The target is LivG, the ATP-binding protein of a bacterial ABC transporter for branched-chain amino acids.

Target sequence: MTHLFSAKDVSVKFGGLQALDSLSLDINEGTITGLIGPNGSGKTTFFNAVTGLCNLSGGQVSIDGKEIGGLPARQIYQFGVTRTFQRSRLCLSLSVFDNIVIGRQNSLDLGIFSNLIRRRQFNQSVRENYERVHGLLRAFSEPLAQRIFDPLHRLNMIDRRRIEVCRALIAEPRLLLLDEPSAGMTPDETREFMGDILNVRKHNPRMSIIIIEHEMDIMQRVAEHCVVLNYGRKVAEGTFEAVVADPWVQEAYLGTS

Starting nanobody, numbered sequentially along the chain: QVQLQESGGGSVQAGGSLTLSCAASGYTGGIKEMGWFRQAPGKENEGVAAISRYGYFTTYADSVKGRFTISRDNAKDTVYLRMNSLKPEDTAIYYCASLAVSYDTGEDYIYWGQGTQVTVSS

The two are predicted to dock like this:
Amino acid sequence: MTHLFSAKDVSVKFGGLQALDSLSLDINEGTITGLIGPNGSGKTTFFNAVTGLCNLSGGQVSIDGKEIGGLPARQIYQFGVTRTFQRSRLCLSLSVFDNIVIGRQNSLDLGIFSNLIRRRQFNQSVRENYERVHGLLRAFSEPLAQRIFDPLHRLNMIDRRRIEVCRALIAEPRLLLLDEPSAGMTPDETREFMGDILNVRKHNPRMSIIIIEHEMDIMQRVAEHCVVLNYGRKVAEGTFEAVVADPWVQEAYLGTS
Amino acid sequence: QVQLQESGGGSVQAGGSLTLSCAASGYTGGIKEMGWFRQAPGKENEGVAAISRYGYFTTYADSVKGRFTISRDNAKDTVYLRMNSLKPEDTAIYYCASLAVSYDTGEDYIYWGQGTQVTVSS
């Protein structure tokens, strides 16, 4: 089986700090992989390295066997990689619609043939964007689709996170990177949100997801494969069951006495 | 790179139906938008329908709305055009097209099939 994405011996240094240390992992098409570890373990650095936001100090990353390390972030995006960020990039004074449609500007594949067919892009732009954004919202969360013109400041935390994910999804990525998407949620909100993620995957079975979280129980719900980081190194990998049985994971996360 | 092969063309009476298929091969992981274009005798190429990578977005020419349906099966790397209520003016060579990133260059390129003939008799 050919991997969609592969990282091999990836290292990242910032001055004297080894933020990633020979990290290897593979992502198959249509899988959800959990990337778990304490703060400072290298999870966000890995996402930054994959998306071209920081340089590799060693190793390589590839998609479909083509090395993408060192390419501009825009070209990496063209191969179908997109992400959310740990910090919200949303504009609270703008509507749901406005915040999502911004994600479309980074994807030329959404409109080239459509423009050739319609030949009236400017006259139809708002209506066309509405139909596209509304369709995406209904596929993700029907109640949120009915609030498409509400300003974001009127929405709760979970709906704002849904909008961040929708912004990334409008580009129709092959690999979606979710950076602590449940941060700040209650347990009930987390369960609901993770259910939304699974539903999105059901409609796009070839799309792969890497999701960063702190908590092992969140990963049990969504991840088919788990990778545990500590100090920039992979310390455990496997199914959720194999990872929770790992002695390091038990000591670090489960409090074995 | 990407190679496209159309099938399903042929002759049909007005009011009939046909379904065209277009199978992609080569570097199909880079495929994004796919679509159908047609050229009738003595006329310019016109776009018929387009579909985004995951099908969130579809577009139809006004002349075919309500009669034609585009769909894709990414597991088979195949796009379909179901054509119902066919009219003599639908007679044309139908071409499959794919927008895809080139494996070698990292740039977007448009790939075309060889075309398949659809003939609708009155």

All structures and binding effects described here are computed predictions, not measurements.

## Variant 1: R53S+Y54I

Checked in silico, R53S+Y54I looks like a downgrade. In the starting nanobody, both CDR2 residues hydrogen-bond to target E172, while R53 rests against target R174 and Y54 against P173, N204 and M207. Smaller side chains may give up that packing, but the variant cannot be placed reliably on the target. The starting design remains the parent.

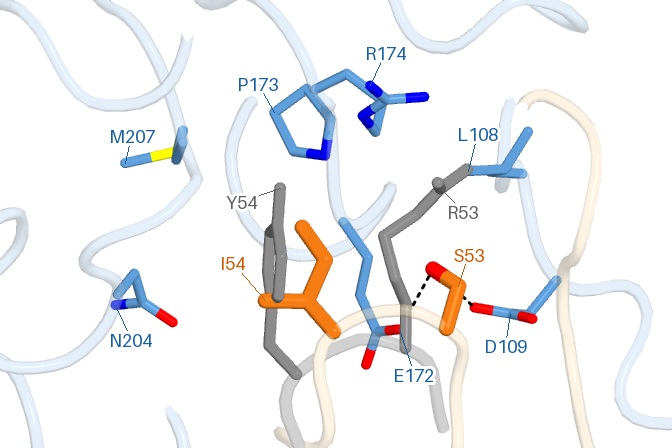
R53S+Y54I near target E172, P173 and R174, with old side chains gray, new ones orange and target residues blue. These views use one predicted model apiece and draw its polar contacts as dashes; the text goes by what most predictions agree on, which may be fewer bonds.

## Variant 2: G29P+L99V

The G29P+L99V form is predicted to grip the target more tightly. In CDR1, proline loses glycine's backbone hydrogen bond to target R174. In CDR3, valine keeps leucine's contact with target F113 but drops D109 and I112. The benefit may be indirect, since binder V101 now meets target Q78 and the backbone of binder D104 bonds to target K66. This variant becomes the parent.

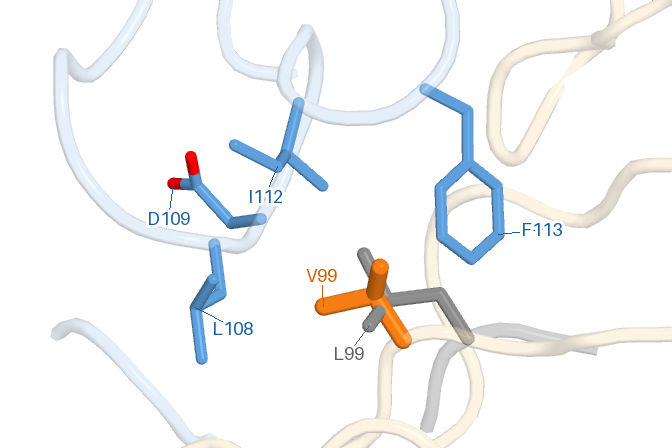
L99V beside target D109, I112 and F113.

## Variant 3: P29W+G106N

The computed effect of P29W+G106N on binding is strongly negative. In the parent, P29 only grazes target D64 and R174, and CDR3's G106 grazes target Q75, Q78 and F79. One or both larger residues may fit poorly, though there is no dependable model of the complex to confirm this. Neither mutation is kept.

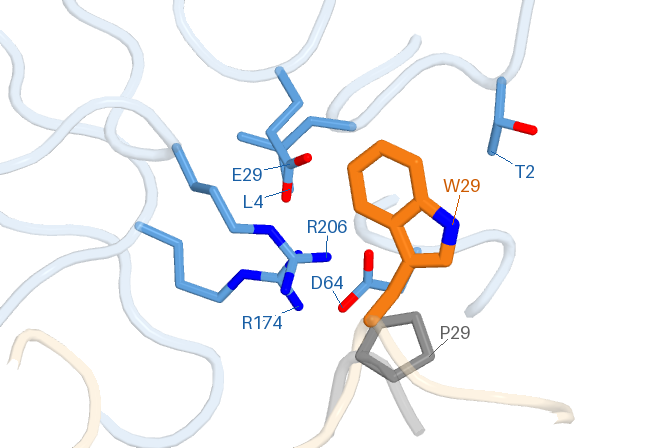
P29W near target D64, R174 and R206.

## Variant 4: Y56L+G106A

The Y56L+G106A variant is expected to bind more strongly. Alanine's methyl group settles against target Q75 and F79, plausibly filling a small gap. In CDR2, leucine loses tyrosine's hydrogen bonds to target E172 and N204. The nanobody also shifts, and its E33 trades bonds to the target's F113 and S114 backbone for a salt bridge with R132. Neither mutation can be credited alone, and both enter the new parent.

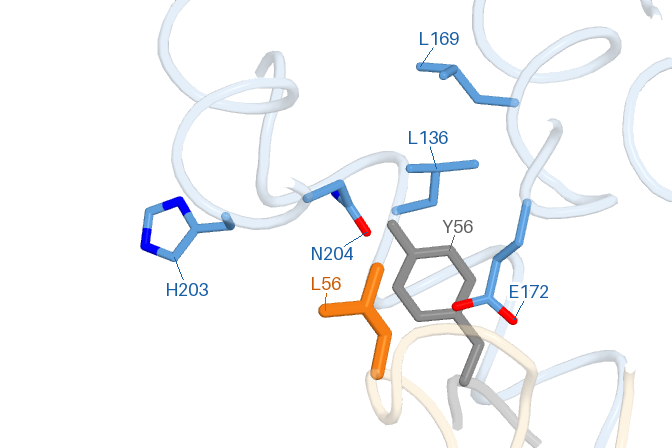
Y56L among target L136, E172 and N204.

## Variant 5: Y103I+D108Y

Y103I+D108Y underperforms the parent in the prediction. In CDR3, isoleucine still lies against target D64 and K66, but lacks the hydroxyl with which tyrosine bonds to their backbone. Binder Y108 bonds to the backbone of target Q78, giving up aspartate's bond to target N106. The missing hydroxyl is a plausible cost, although the binding orientation changes too. The parent stays.

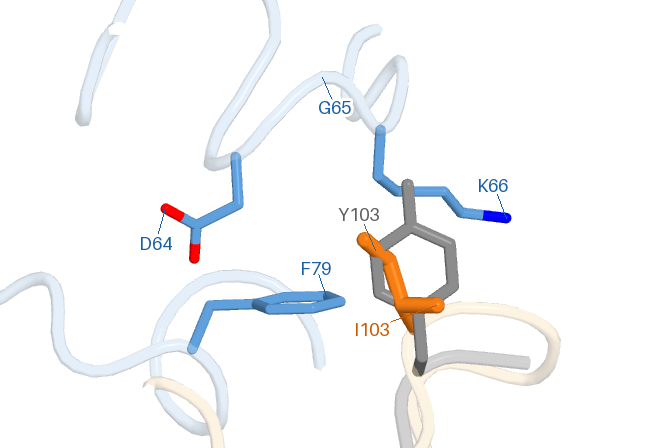
Y103I beside target D64, G65 and K66.

## Variant 6: S98T+D108Y

In silico, S98T+D108Y looks like a major downgrade. Binder S98 has no stable target contact, and threonine merely brushes target F113. Binder Y108 keeps contact with target Q78 and adds L108, but loses the bond to N106. As the nanobody moves, its E33 leaves target R132 and returns to the F113 and S114 backbone. These exchanges do not clearly explain so large a drop, and the pair is set aside.

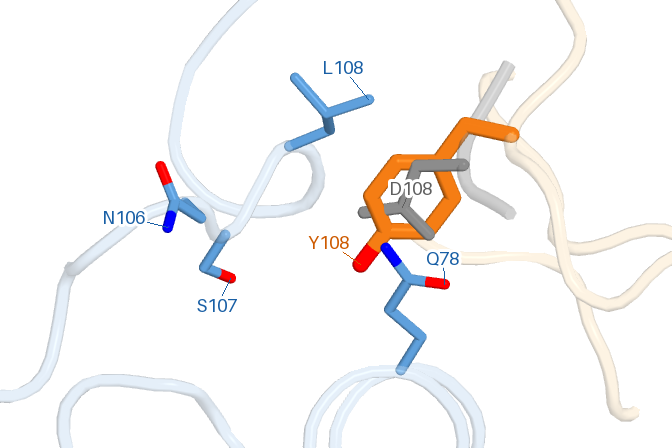
D108Y near target Q78, N106 and L108.

## Variant 7: Y54D+V99F+Y103F

The Y54D+V99F+Y103F form has a much looser predicted grip. Aspartate replaces a ring lying against target E172 and P173, and may repel the glutamate. Phenylalanine adds bulk where binder V99 meets target L108 and I112, while Y103F removes the hydroxyl that bonds to the target backbone. Any of these could contribute, but the variant's placement is too uncertain to tell. The parent is unchanged.

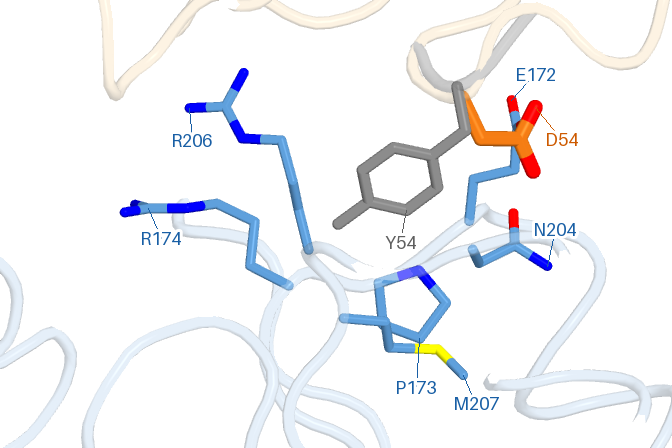
Y54D near target E172, P173 and N204, with the variant overlaid on the parent's pose.

## Variant 8: Y103L+A106G

The modelled effect of Y103L+A106G on binding is negative. Leucine retains contact with target K66 but none of tyrosine's hydrogen bonds, and glycine gives up alanine's packing against target Q75 and F79. The result fits a role for both the hydroxyl and the methyl group without separating them. The parent keeps Y103 and A106.

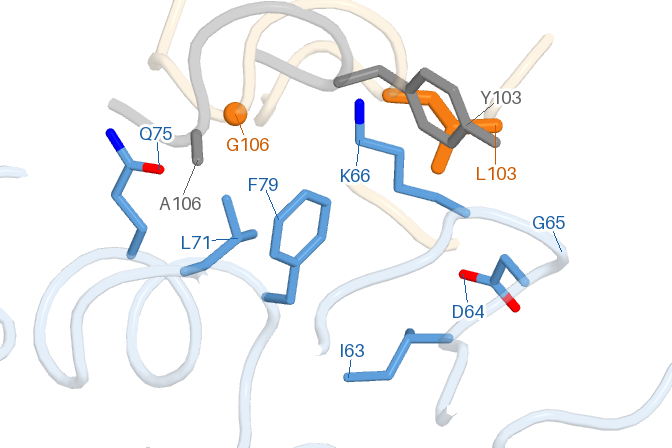
Y103L+A106G with target D64, K66, Q75 and F79.

## Variant 9: Y27T+E33Y+I110G

The Y27T+E33Y+I110G variant is expected to bind far less strongly. In CDR1, threonine loses Y27's hydrogen bond to target D64 and its packing against D64 and F79. Binder Y33 swaps a salt bridge with target R132 for contact with target L110 and F113. Binder position 110 makes only glancing contact before and after. Losing the polar anchors may be what hurts, though the whole nanobody also repositions. None of the three is retained.

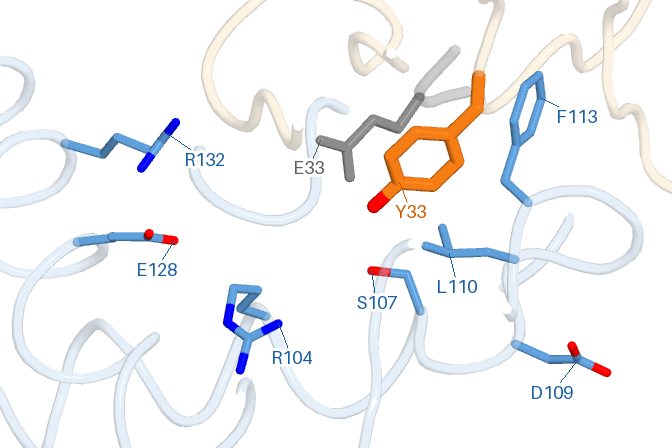
E33Y among target L110, F113, E128 and R132.

## Variant 10: S98T+D108Y+Y109E

S98T+D108Y+Y109E is predicted to outperform the parent. It differs from variant 6 only by Y109E, so that mutation turns the result around in this background. Yet neither tyrosine nor glutamate at binder position 109 holds a lasting target contact, which suggests an indirect effect, perhaps through the shape of CDR3.

In the shifted complex, binder Y108 lies against target Q78 and L108 and bonds to Q78 through its own backbone. Binder E33 again exchanges its salt bridge for bonds to the target backbone, and framework N45 gains a hydrogen bond to target R120. All three mutations pass into the new parent.

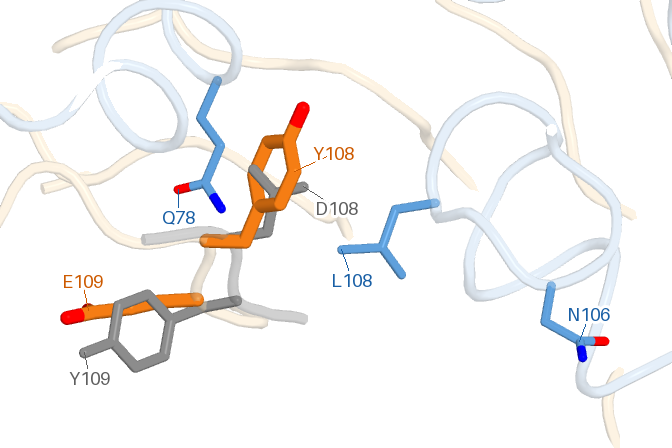
D108Y+Y109E near target Q78, N106 and L108.

## Variant 11: P29S+V99S

Checked computationally, P29S+V99S looks like a severe downgrade. Binder S29 replaces proline's packing against target D64 with hydrogen bonds to D64 and R174. Binder S99, however, loses valine's close contact with target I112 and F113. A small polar side chain probably suits that hydrophobic patch poorly, and added hydrogen bonds need not compensate. The parent stands.

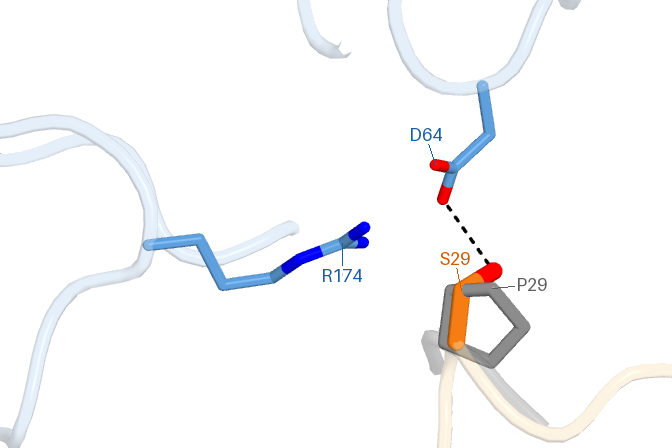
P29S beside target D64 and R174.

## Variant 12: L56M+T98V

The L56M+T98V form is modelled to grip about as tightly as the parent. Methionine reproduces leucine's contacts with target L136 and E172, and valine, like threonine, only skims target F113. Similar size and unchanged contacts at both positions may explain the tolerance. The mutations are not carried forward.

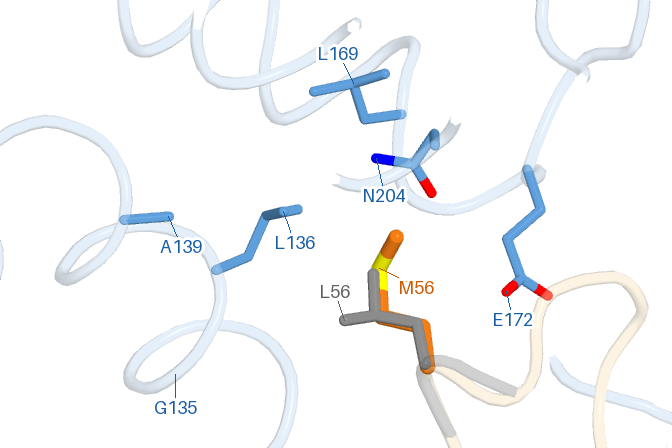
L56M near target L136, L169 and E172.

## Variant 13: Y27N+G55K+Y103W

The predicted effect of Y27N+G55K+Y103W is strongly negative. Asparagine loses Y27's hold on target D64 and F79. Tryptophan preserves Y103's packing but not its side-chain bonds to the backbone of target D64 and K66. Binder K55 gains a backbone bond to target E172, which glycine only brushes, but this apparently cannot offset replacing both tyrosines. The parent is retained.

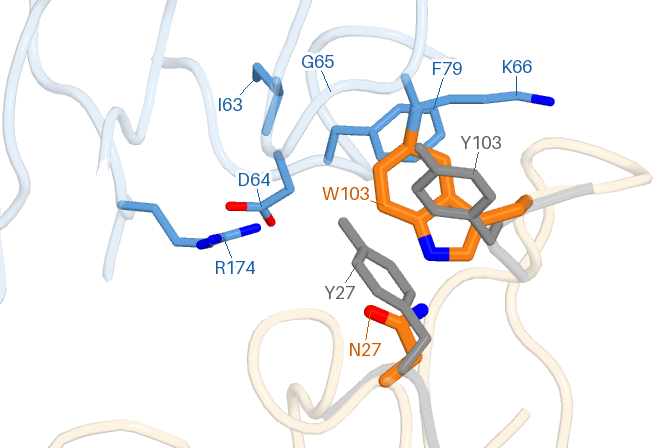
Y27N+Y103W with target D64, K66 and F79.

## Variant 14: Y27R+T98R

The Y27R+T98R variant is expected to bind much more weakly. Binder R27 forms a salt bridge with target D64, but loses the ring's packing and brings a positive charge close to target R174. Binder R98, like threonine, hardly reaches target F113. Repulsion or a poorly accommodated arginine may outweigh the salt bridge, and neither mutation is adopted.

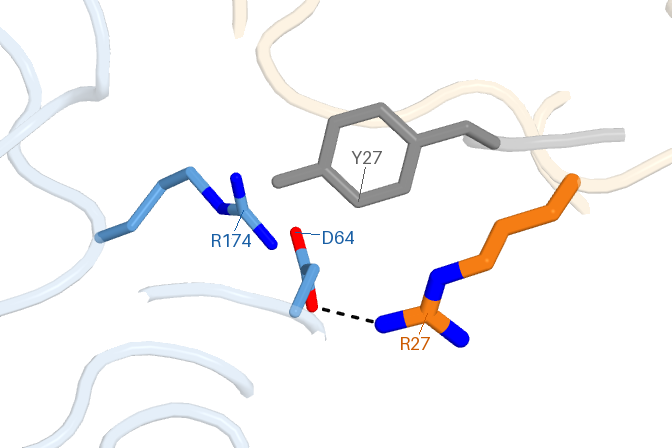
Y27R beside target D64 and R174, with the parent overlaid on the variant's pose.

## The resulting design

The best design is variant 10, which carries G29P+Y56L+S98T+L99V+G106A+D108Y+Y109E. Its predicted binding is far better than the starting nanobody's, with moderate confidence in the modelled interface.

Final sequence: QVQLQESGGGSVQAGGSLTLSCAASGYTPGIKEMGWFRQAPGKENEGVAAISRYGLFTTYADSVKGRFTISRDNAKDTVYLRMNSLKPEDTAIYYCATVAVSYDTAEYEIYWGQGTQVTVSS

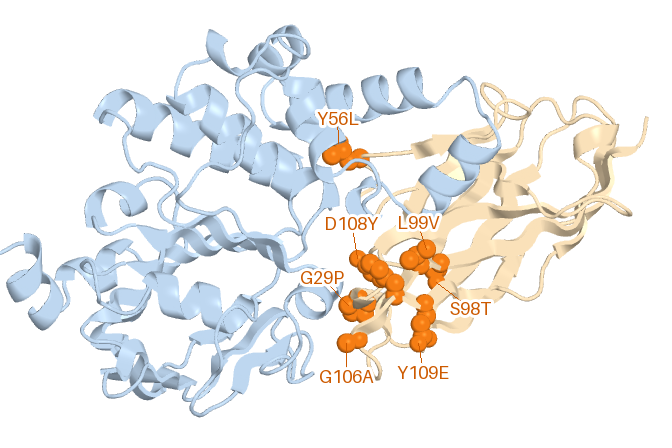
The final complex, with the target pale blue, the binder pale orange and side chains that differ from the start as orange spheres.

The predictions favor hydrophobic cover for target F113, supplied by binder F37, A50, A97, V99 and I110, with binder E33 bonding to the neighboring target backbone. Binder residues 52 to 54 and 56 hold target E172, largely through backbone hydrogen bonds. R53 and Y54 appear worth keeping, while position 56 accepts leucine or methionine.

Around target D64, K66 and F79, the models favor tyrosines at binder positions 27 and 103, each offering a ring for packing and a hydroxyl for hydrogen bonding. Near target Q75 and Q78, they favor a small alanine at binder position 106, and tyrosine at 108 only when accompanied by glutamate at 109.

The changes to avoid, according to the predictions, are replacing Y27 or Y103, making position 99 polar or aromatic, and placing like charges beside target E172 or R174. Because the mutations come in groups, most of these single-position preferences remain inferences.